# Shaping a nanobody against a UPF0235 protein

The target is UPF0235 protein G4V39_08120 from Thermodesulfobacteriaceae, possibly just one domain of it. The site combines its N-terminal segment, neighbouring strands and the helical C-terminal end.

Target sequence: MDPIVSHPQGVILKIHVQPRAKKTEIVGRHGQAVKIRLAAPPVDGRANEALVAYLAKILSRPRTDFSIISGAKGREKKILIRGATIEEVTKAFGV

Starting nanobody: EVQLVESGGGLVQAGGSLRLSCVASGITLEDYPNAWYRQPPGNERDWVATIIFDITAYADSVKGRFTVSRDNAKNTLYLQMNSLEPEDTATYYCWDRRHKIWGQGTLVTVSS

The predicted pose of the binder on its target:
């Protein structure tokens, strides 16, 4: 299963979060997910807020386009990005 | 030290094909998003293609003509360019986002 998949409302992005990093960055693959190191503590809403902020910045989209639809309390998360395309997200990871 | 070295550019007639290579050292390309950019003479660098895992994306101007791929055993990124047009004339660069490193570039000239 691909880490970036179509959804009727946009794209679902599968992410594996590695918390407590020195800086937030995309660092490759973890199974069927994009691995992201996150400069945030691992187990509170601040981690989720930091992740959405990072993705919103990369995609140049408002944070309100992003919803964590699965894994809010875990390291393995699914995020719906409303109005996005697979191509837009894939391009953003290469920029 | 991370290095990206492009090759395979040259002069080609419109309608022709070229295959560009980008050899990486100091990183494993499979683990990171890899991208091709190009800079036409007198213009800014434009995004061409990205590959992450097995997922690819292309600029509209090259869709259906260009294919990005990766050979993990050779740690090499490729750009297959078919049906070349004069507006494809540019210096082509690989980009590694994590280390913010460009290759030196390889010139592609497409003549009519």
């Amino acid at each position: 299963m691909d880490p970036i998949v179509s959804h009727p409302q946009g794209v679902i992005l599968k992410i594996h979060v590695q918390p407590r990093a020195k800086k937030t960055e995309i660092v490759g693959r973890h199974g069927q997910a994009v691995k992201i190191r996150l400069a945030a503590p691992p187990v509170d809403g601040r981690a989720n807020e930091a992740l959405v902020a990072y993705l919103a910045k990369i995609l140049s989209r408002p944070r309100t386009d992003f919803s964590i639809i699965s894994g809010a309390k875990g390291r393995e998360k699914k995020i719906l990005i409303r109005g996005a395309t697979i191509e837009e997200v894939t391009k953003a990871f290469g920029v | 030290e991370v290095q990206l070295v492009e090759s395979g550019g040259g002069l080609v007639q419109a309608g022709g094909s070229l295959r560009l290579s980008c050899v990486a050292s100091g990183i494993t390309l499979e683990d990171y998003p890899n991208a091709w950019y190009r800079q036409p003479p007198g213009n800014e660098r434009d995004w061409v293609a990205t590959i992450i895992f097995d997922i690819t994306a292309y600029a509209d101007s090259v869709k259906g003509r260009f294919t990005v791929s990766r050979d993990n055993a050779k740690n090499t990124l490729y750009l297959q360019m078919n049906s070349l047009e004069p507006e494809d004339t540019a210096t082509y660069y690989c980009w590694d986002r994590r280390h913010k490193i460009w290759g030196q570039g390889t010139l592609v000239t497409v003549s009519s």

All structures and binding effects here are computed estimates, not measurements. Numbering is sequential along each chain, not an antibody scheme. Replacements are always in the binder, and each mutant is made from and compared with the running best, initially the starting nanobody.

## Mutant 1

Any binding penalty from T to Y at position 50 and D to K at position 54? T50 rests against target T90 and G94; D54 has no steady partner.

Result: Yes, a large predicted penalty. No reliable pose emerges. Tyrosine may be too bulky against the helix, though the charge reversal could also matter.

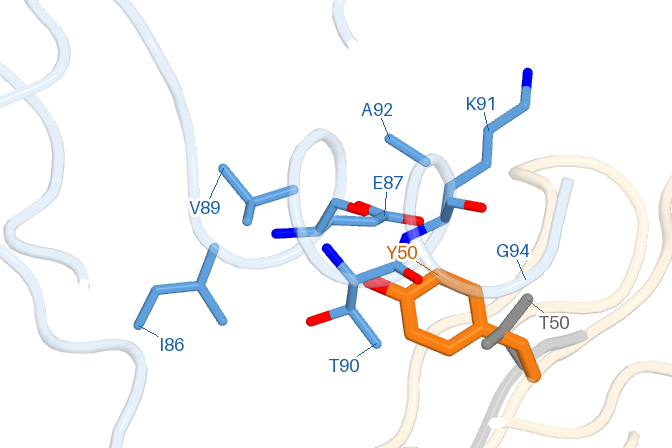
T to Y at position 50, laid onto the earlier pose near target T90 and G94, with the old side chain gray, the new orange and the target blue. These views use one predicted model apiece and draw its polar contacts as dashes; some don't hold up in repeat predictions, and the text doesn't count them.

## Mutant 2

How do E to V at position 30 and I to L at position 55 affect binding? E30 grazes target R29; I55 contacts target D2, P3, I4 and T90.

Result: They impair predicted binding. The pose is uncertain, so contacts cannot explain why.

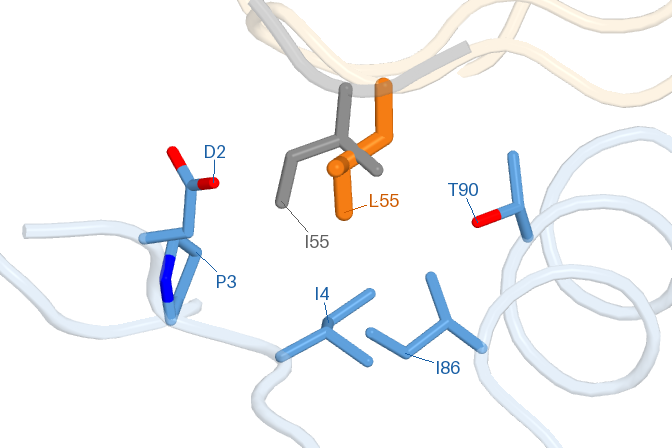
I to L at position 55, near target D2, P3, I4 and T90.

## Mutant 3

Do I to T at position 52 and T to S at position 56 hurt binding? I52 lies against target F93; T56 only brushes target T90.

Result: Yes, predicted binding suffers badly. No dependable pose appears. Small, polar threonine probably covers the target's aromatic ring poorly.

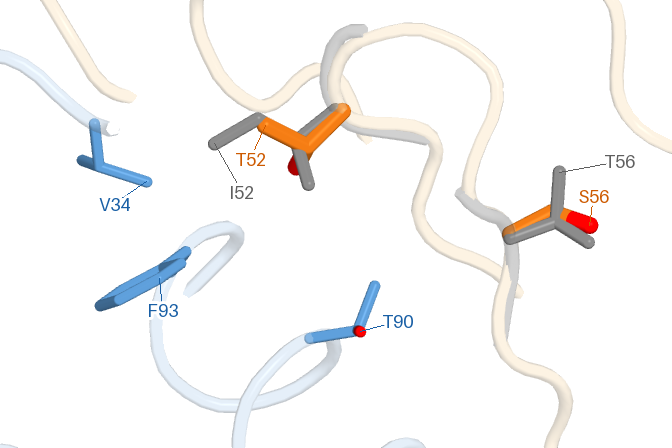
I to T at position 52 and T to S at position 56, laid onto the earlier pose near target T90 and F93.

## Mutant 4

Up, down or flat: binding after I to Y at position 52 and F to W at position 53? I52 meets target F93; F53 sits among target P3, G28, R29 and V34.

Result: Far down, as modelled. The pose is unresolved; two enlarged neighbours may overcrowd the interface.

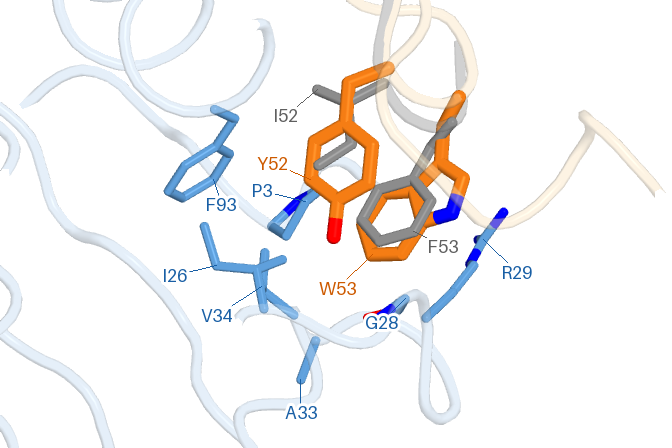
I to Y at position 52 and F to W at position 53, near target P3, R29, V34 and F93.

## Mutant 5

Do I to L at position 52, D to E at position 54 and I to N at position 55 weaken binding? I52 touches target F93, D54 nothing steadily, and I55 target D2, P3, I4 and T90.

Result: No, they strengthen predicted binding, and all three join the running best. L52 keeps target F93, E54 grazes target D2, and N55 hydrogen-bonds to that aspartate while touching target I86 and T90. An amide plausibly suits this partly polar spot, but credit is shared.

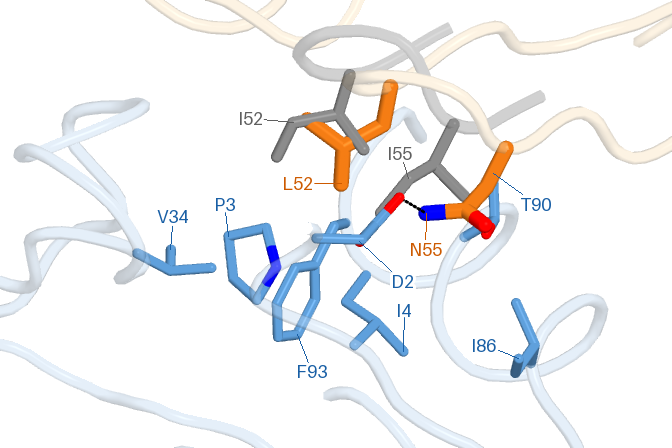
I to L at position 52 and I to N at position 55, near target D2, I86, T90 and F93.

## Mutant 6

Is binding lost with D to G at position 31, E to D at position 54 and N to R at position 55? D31 shares a backbone hydrogen bond with target R29; E54 brushes target D2, and N55 bonds to it.

Result: Yes, predicted binding declines steeply. G31 keeps the backbone bond and R55 forms a salt bridge with target D2, but D54 sits close to that same acid. Repulsion or glycine's flexibility may outweigh the bridge.

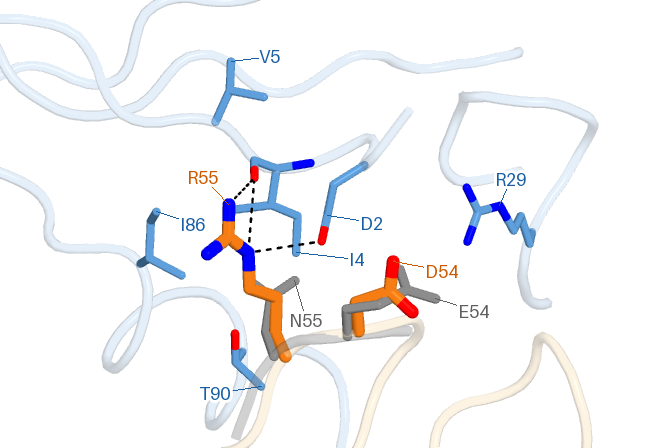
E to D at position 54 and N to R at position 55, near target D2, I4 and T90.

## Mutant 7

Any binding penalty from R to K at position 97 and R to S at position 98? In CDR3, R97 bonds to the backbone of target F93 and V95; R98 leans on target V27, near target R37.

Result: None; it is a large predicted bonus, and both join the running best. K97 retains the bond to target V95, S98 bonds to the backbone of target V27, and binder K100 gains a salt bridge with target E25. Removing a positive charge beside target R37 probably helps.

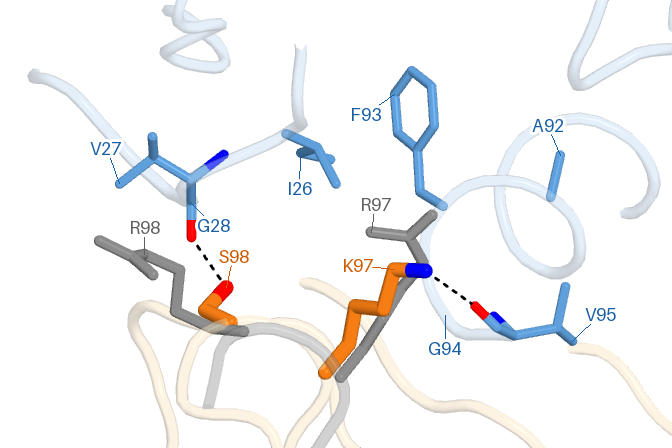
R to K at position 97 and R to S at position 98, near target V27, G94 and V95.

## Mutant 8

How do L to I at position 52 and S to R at position 98 affect binding? L52 contacts target F93; S98 bonds to the backbone of target V27.

Result: They greatly impair predicted binding. I52 still reaches target F93, but R98 again approaches target R37, and binder K100 loses its salt bridge. Charge repulsion is a likely contributor.

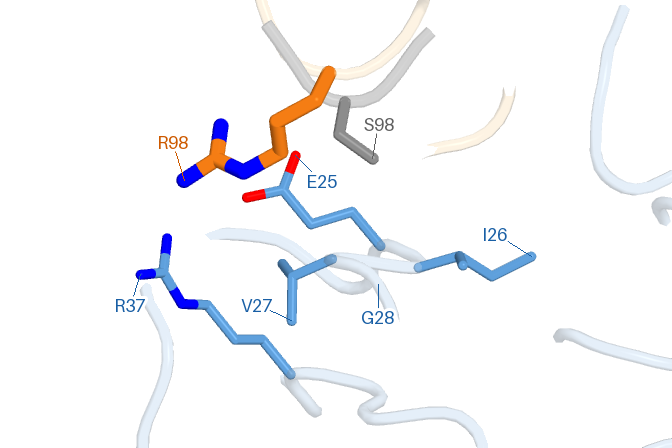
S to R at position 98, near target E25, V27 and R37.

## Mutant 9

Do D to N at position 31, F to L at position 53 and N to S at position 55 hurt binding? D31 bonds to target R29, F53 spans target D2 to I4, R29 and V34, and N55 bonds to target D2.

Result: Yes, severely in the prediction. No trustworthy pose remains; two shorter CDR2 side chains may underfill the site.

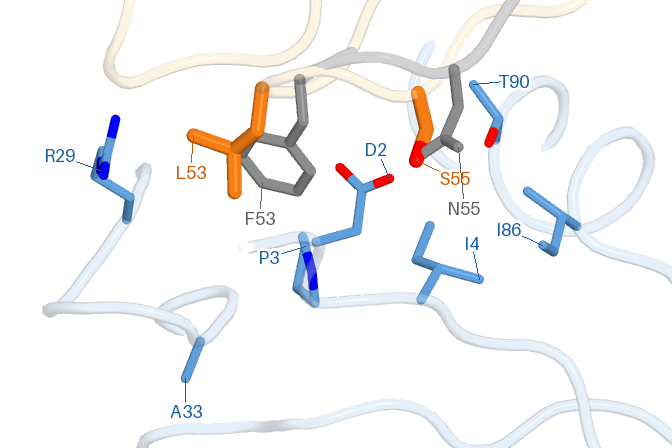
F to L at position 53 and N to S at position 55, near target D2, P3 and R29.

## Mutant 10

Up, down or flat: binding after P to A at position 33 and F to R at position 53? P33 touches target F93; F53 nestles among target residues including P3, R29 and V34.

Result: Sharply down, by prediction. The pose is unreliable. Arginine may repel target R29, and losing proline may loosen CDR1.

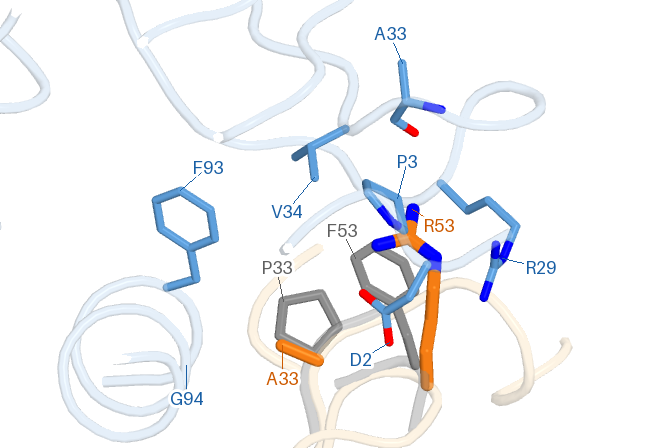
P to A at position 33 and F to R at position 53, laid onto the earlier pose near target R29, V34 and F93.

## Mutant 11

Do T to S at position 50, L to I at position 52 and S to T at position 98 weaken binding? The old residues contact target T90, F93 and V27, respectively.

Result: Yes, predicted binding weakens. S50 shifts to target G94, I52 adds target T90, and T98 keeps the backbone bond, while binder P33 leaves target F93. Small shape changes may unsettle neighbouring contacts.

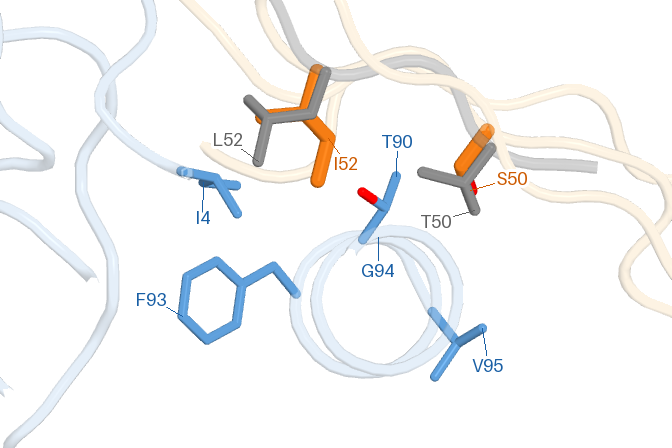
T to S at position 50 and L to I at position 52, near target T90, F93 and G94.

## Mutant 12

Is binding lost with D to E at position 31, N to H at position 55 and K to N at position 97? D31 bonds to target R29, N55 to target D2, and K97 to target V95.

Result: Yes, expected binding falls heavily. E31 and H55 keep those bonds, and H55 adds one to target I4. However, N97 loses target V95, and binder Y58 and K100 lose polar contacts. Asparagine may be too short at 97.

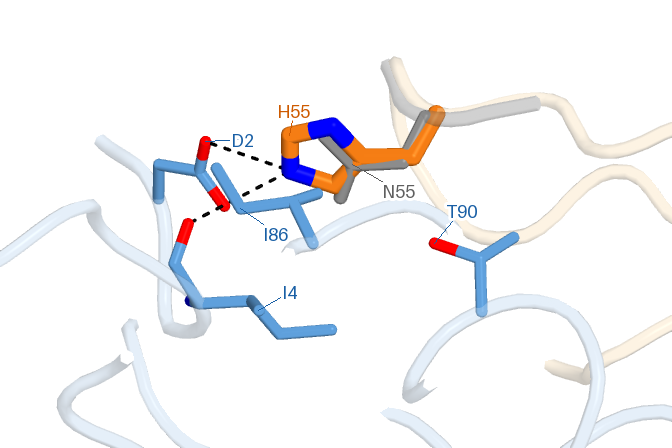
N to H at position 55, near target D2, I4, I86 and T90.

## Mutant 13

Any binding penalty from Y to L at position 32 and N to Q at position 34? Y32 skims target V27 and G28; N34 has no steady contact.

Result: None; predicted binding improves, and both join the running best. L32 settles against target V27, while Q34 has no steady partner. Binder D31 trades its backbone bond for a salt bridge with target R29, though binder S98 and K100 lose their polar links. Leucine may fit the hydrophobic valine more snugly.

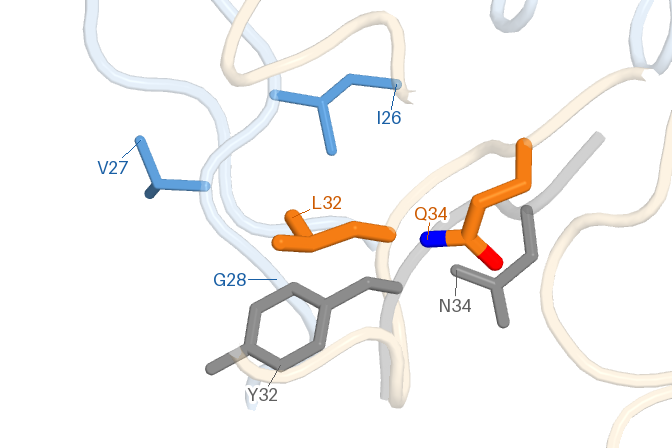
Y to L at position 32 and N to Q at position 34, near target I26, V27 and G28.

## Mutant 14

How do F to I at position 53 and W to H at position 95 affect binding? F53 covers target P3, R29 and V34; W95 bonds to the backbone of target G94.

Result: They strongly impair modelled binding. I53 no longer reaches target V34, and H95 loses the hydrogen bond. Both may be too small.

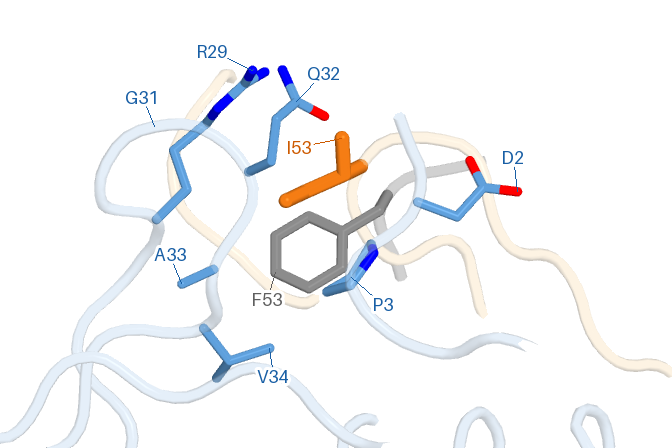
F to I at position 53, near target P3, R29 and V34.

## Mutant 15

Do N to V at position 55, K to F at position 97 and S to R at position 98 hurt binding? N55 bonds to target D2 and K97 to target V95; S98 grazes target E25 and I26.

Result: Yes, predicted binding is much worse. V55 and F97 make nonpolar contacts but lose those hydrogen bonds. R98 pairs with target E25 yet again neighbours target R37. The polar losses and repulsion probably outweigh the gains.

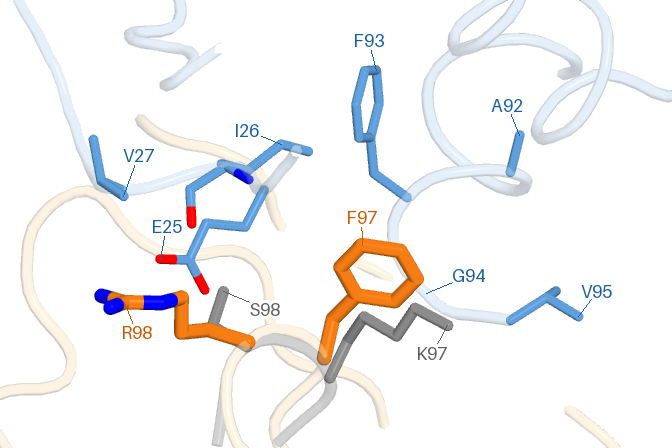
K to F at position 97 and S to R at position 98, near target E25, I26, F93 and V95.

## Mutant 16

Up, down or flat: binding after T to Q at position 50 and E to W at position 54? T50 rests on target T90 and K91; E54 has a backbone hydrogen bond with target D2.

Result: Far down, as computed. No convincing pose forms; either larger side chain may crowd the site.

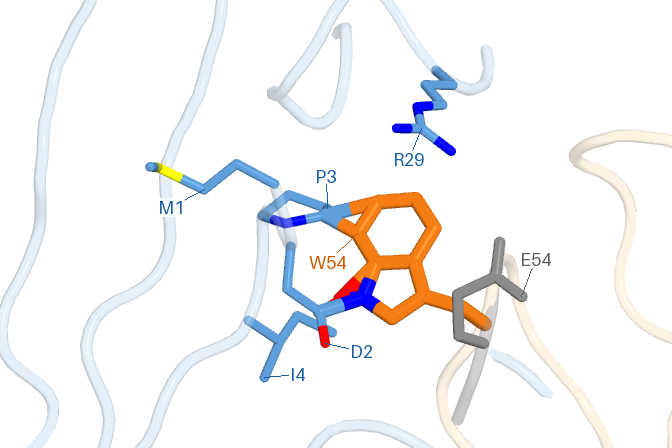
E to W at position 54, near target M1, D2 and P3.

## Mutant 17

Do F to W at position 53 and A to S at position 57 weaken binding? F53 contacts target P3, R29 and V34; A57 lies against target E87, T90 and K91.

Result: Yes, in the prediction they do. W53 adds target I4 and S57 bonds to the backbone of target E87, but binder D31, E54 and Y58 lose polar contacts. The extra bulk may displace the loops.

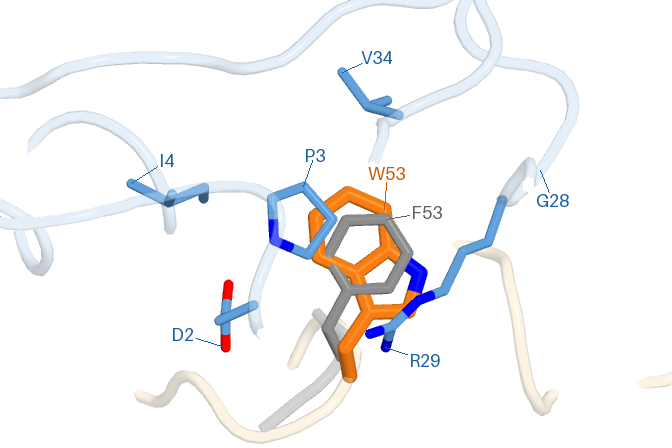
F to W at position 53, near target P3, I4, R29 and V34.

## What this target wants

The best design is mutant 13, carrying the replacements from mutants 5, 7 and 13. Its modelled interface is confident, and its predicted binding far exceeds the start's.

Final sequence: EVQLVESGGGLVQAGGSLRLSCVASGITLEDLPQAWYRQPPGNERDWVATILFENTAYADSVKGRFTVSRDNAKNTLYLQMNSLEPEDTATYYCWDKSHKIWGQGTLVTVSS

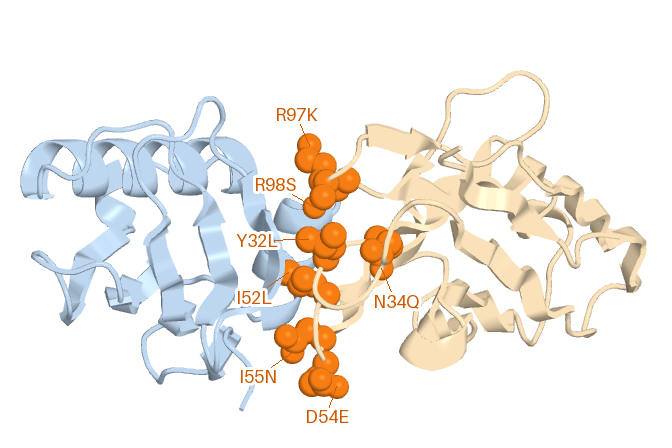
The final complex, with the target pale blue, the binder pale orange and changed side chains as orange spheres.

Replacements always came in groups, so single-position preferences are inferences. The predictions favor a hydrophobic core: binder L32 on target V27, P33 and L52 on target F93, and F53 against target P3, R29 and V34. Compact binder T50 and A57 suit the helix at target T90 and K91.

Around that core, they favor well-placed polar groups. Binder N55 bonds to target D2, while W95 and K97 bond to the backbone of target G94 and V95. Binder D31 and K63 form salt bridges with target R29 and E87.

They disfavor bulk at binder position 50, small polar or aromatic residues at 52, and every tested substitute for F53. At 98, they prefer small, neutral serine to arginine, which lies near target R37. Extra contacts are a poor guide when existing ones are lost in exchange.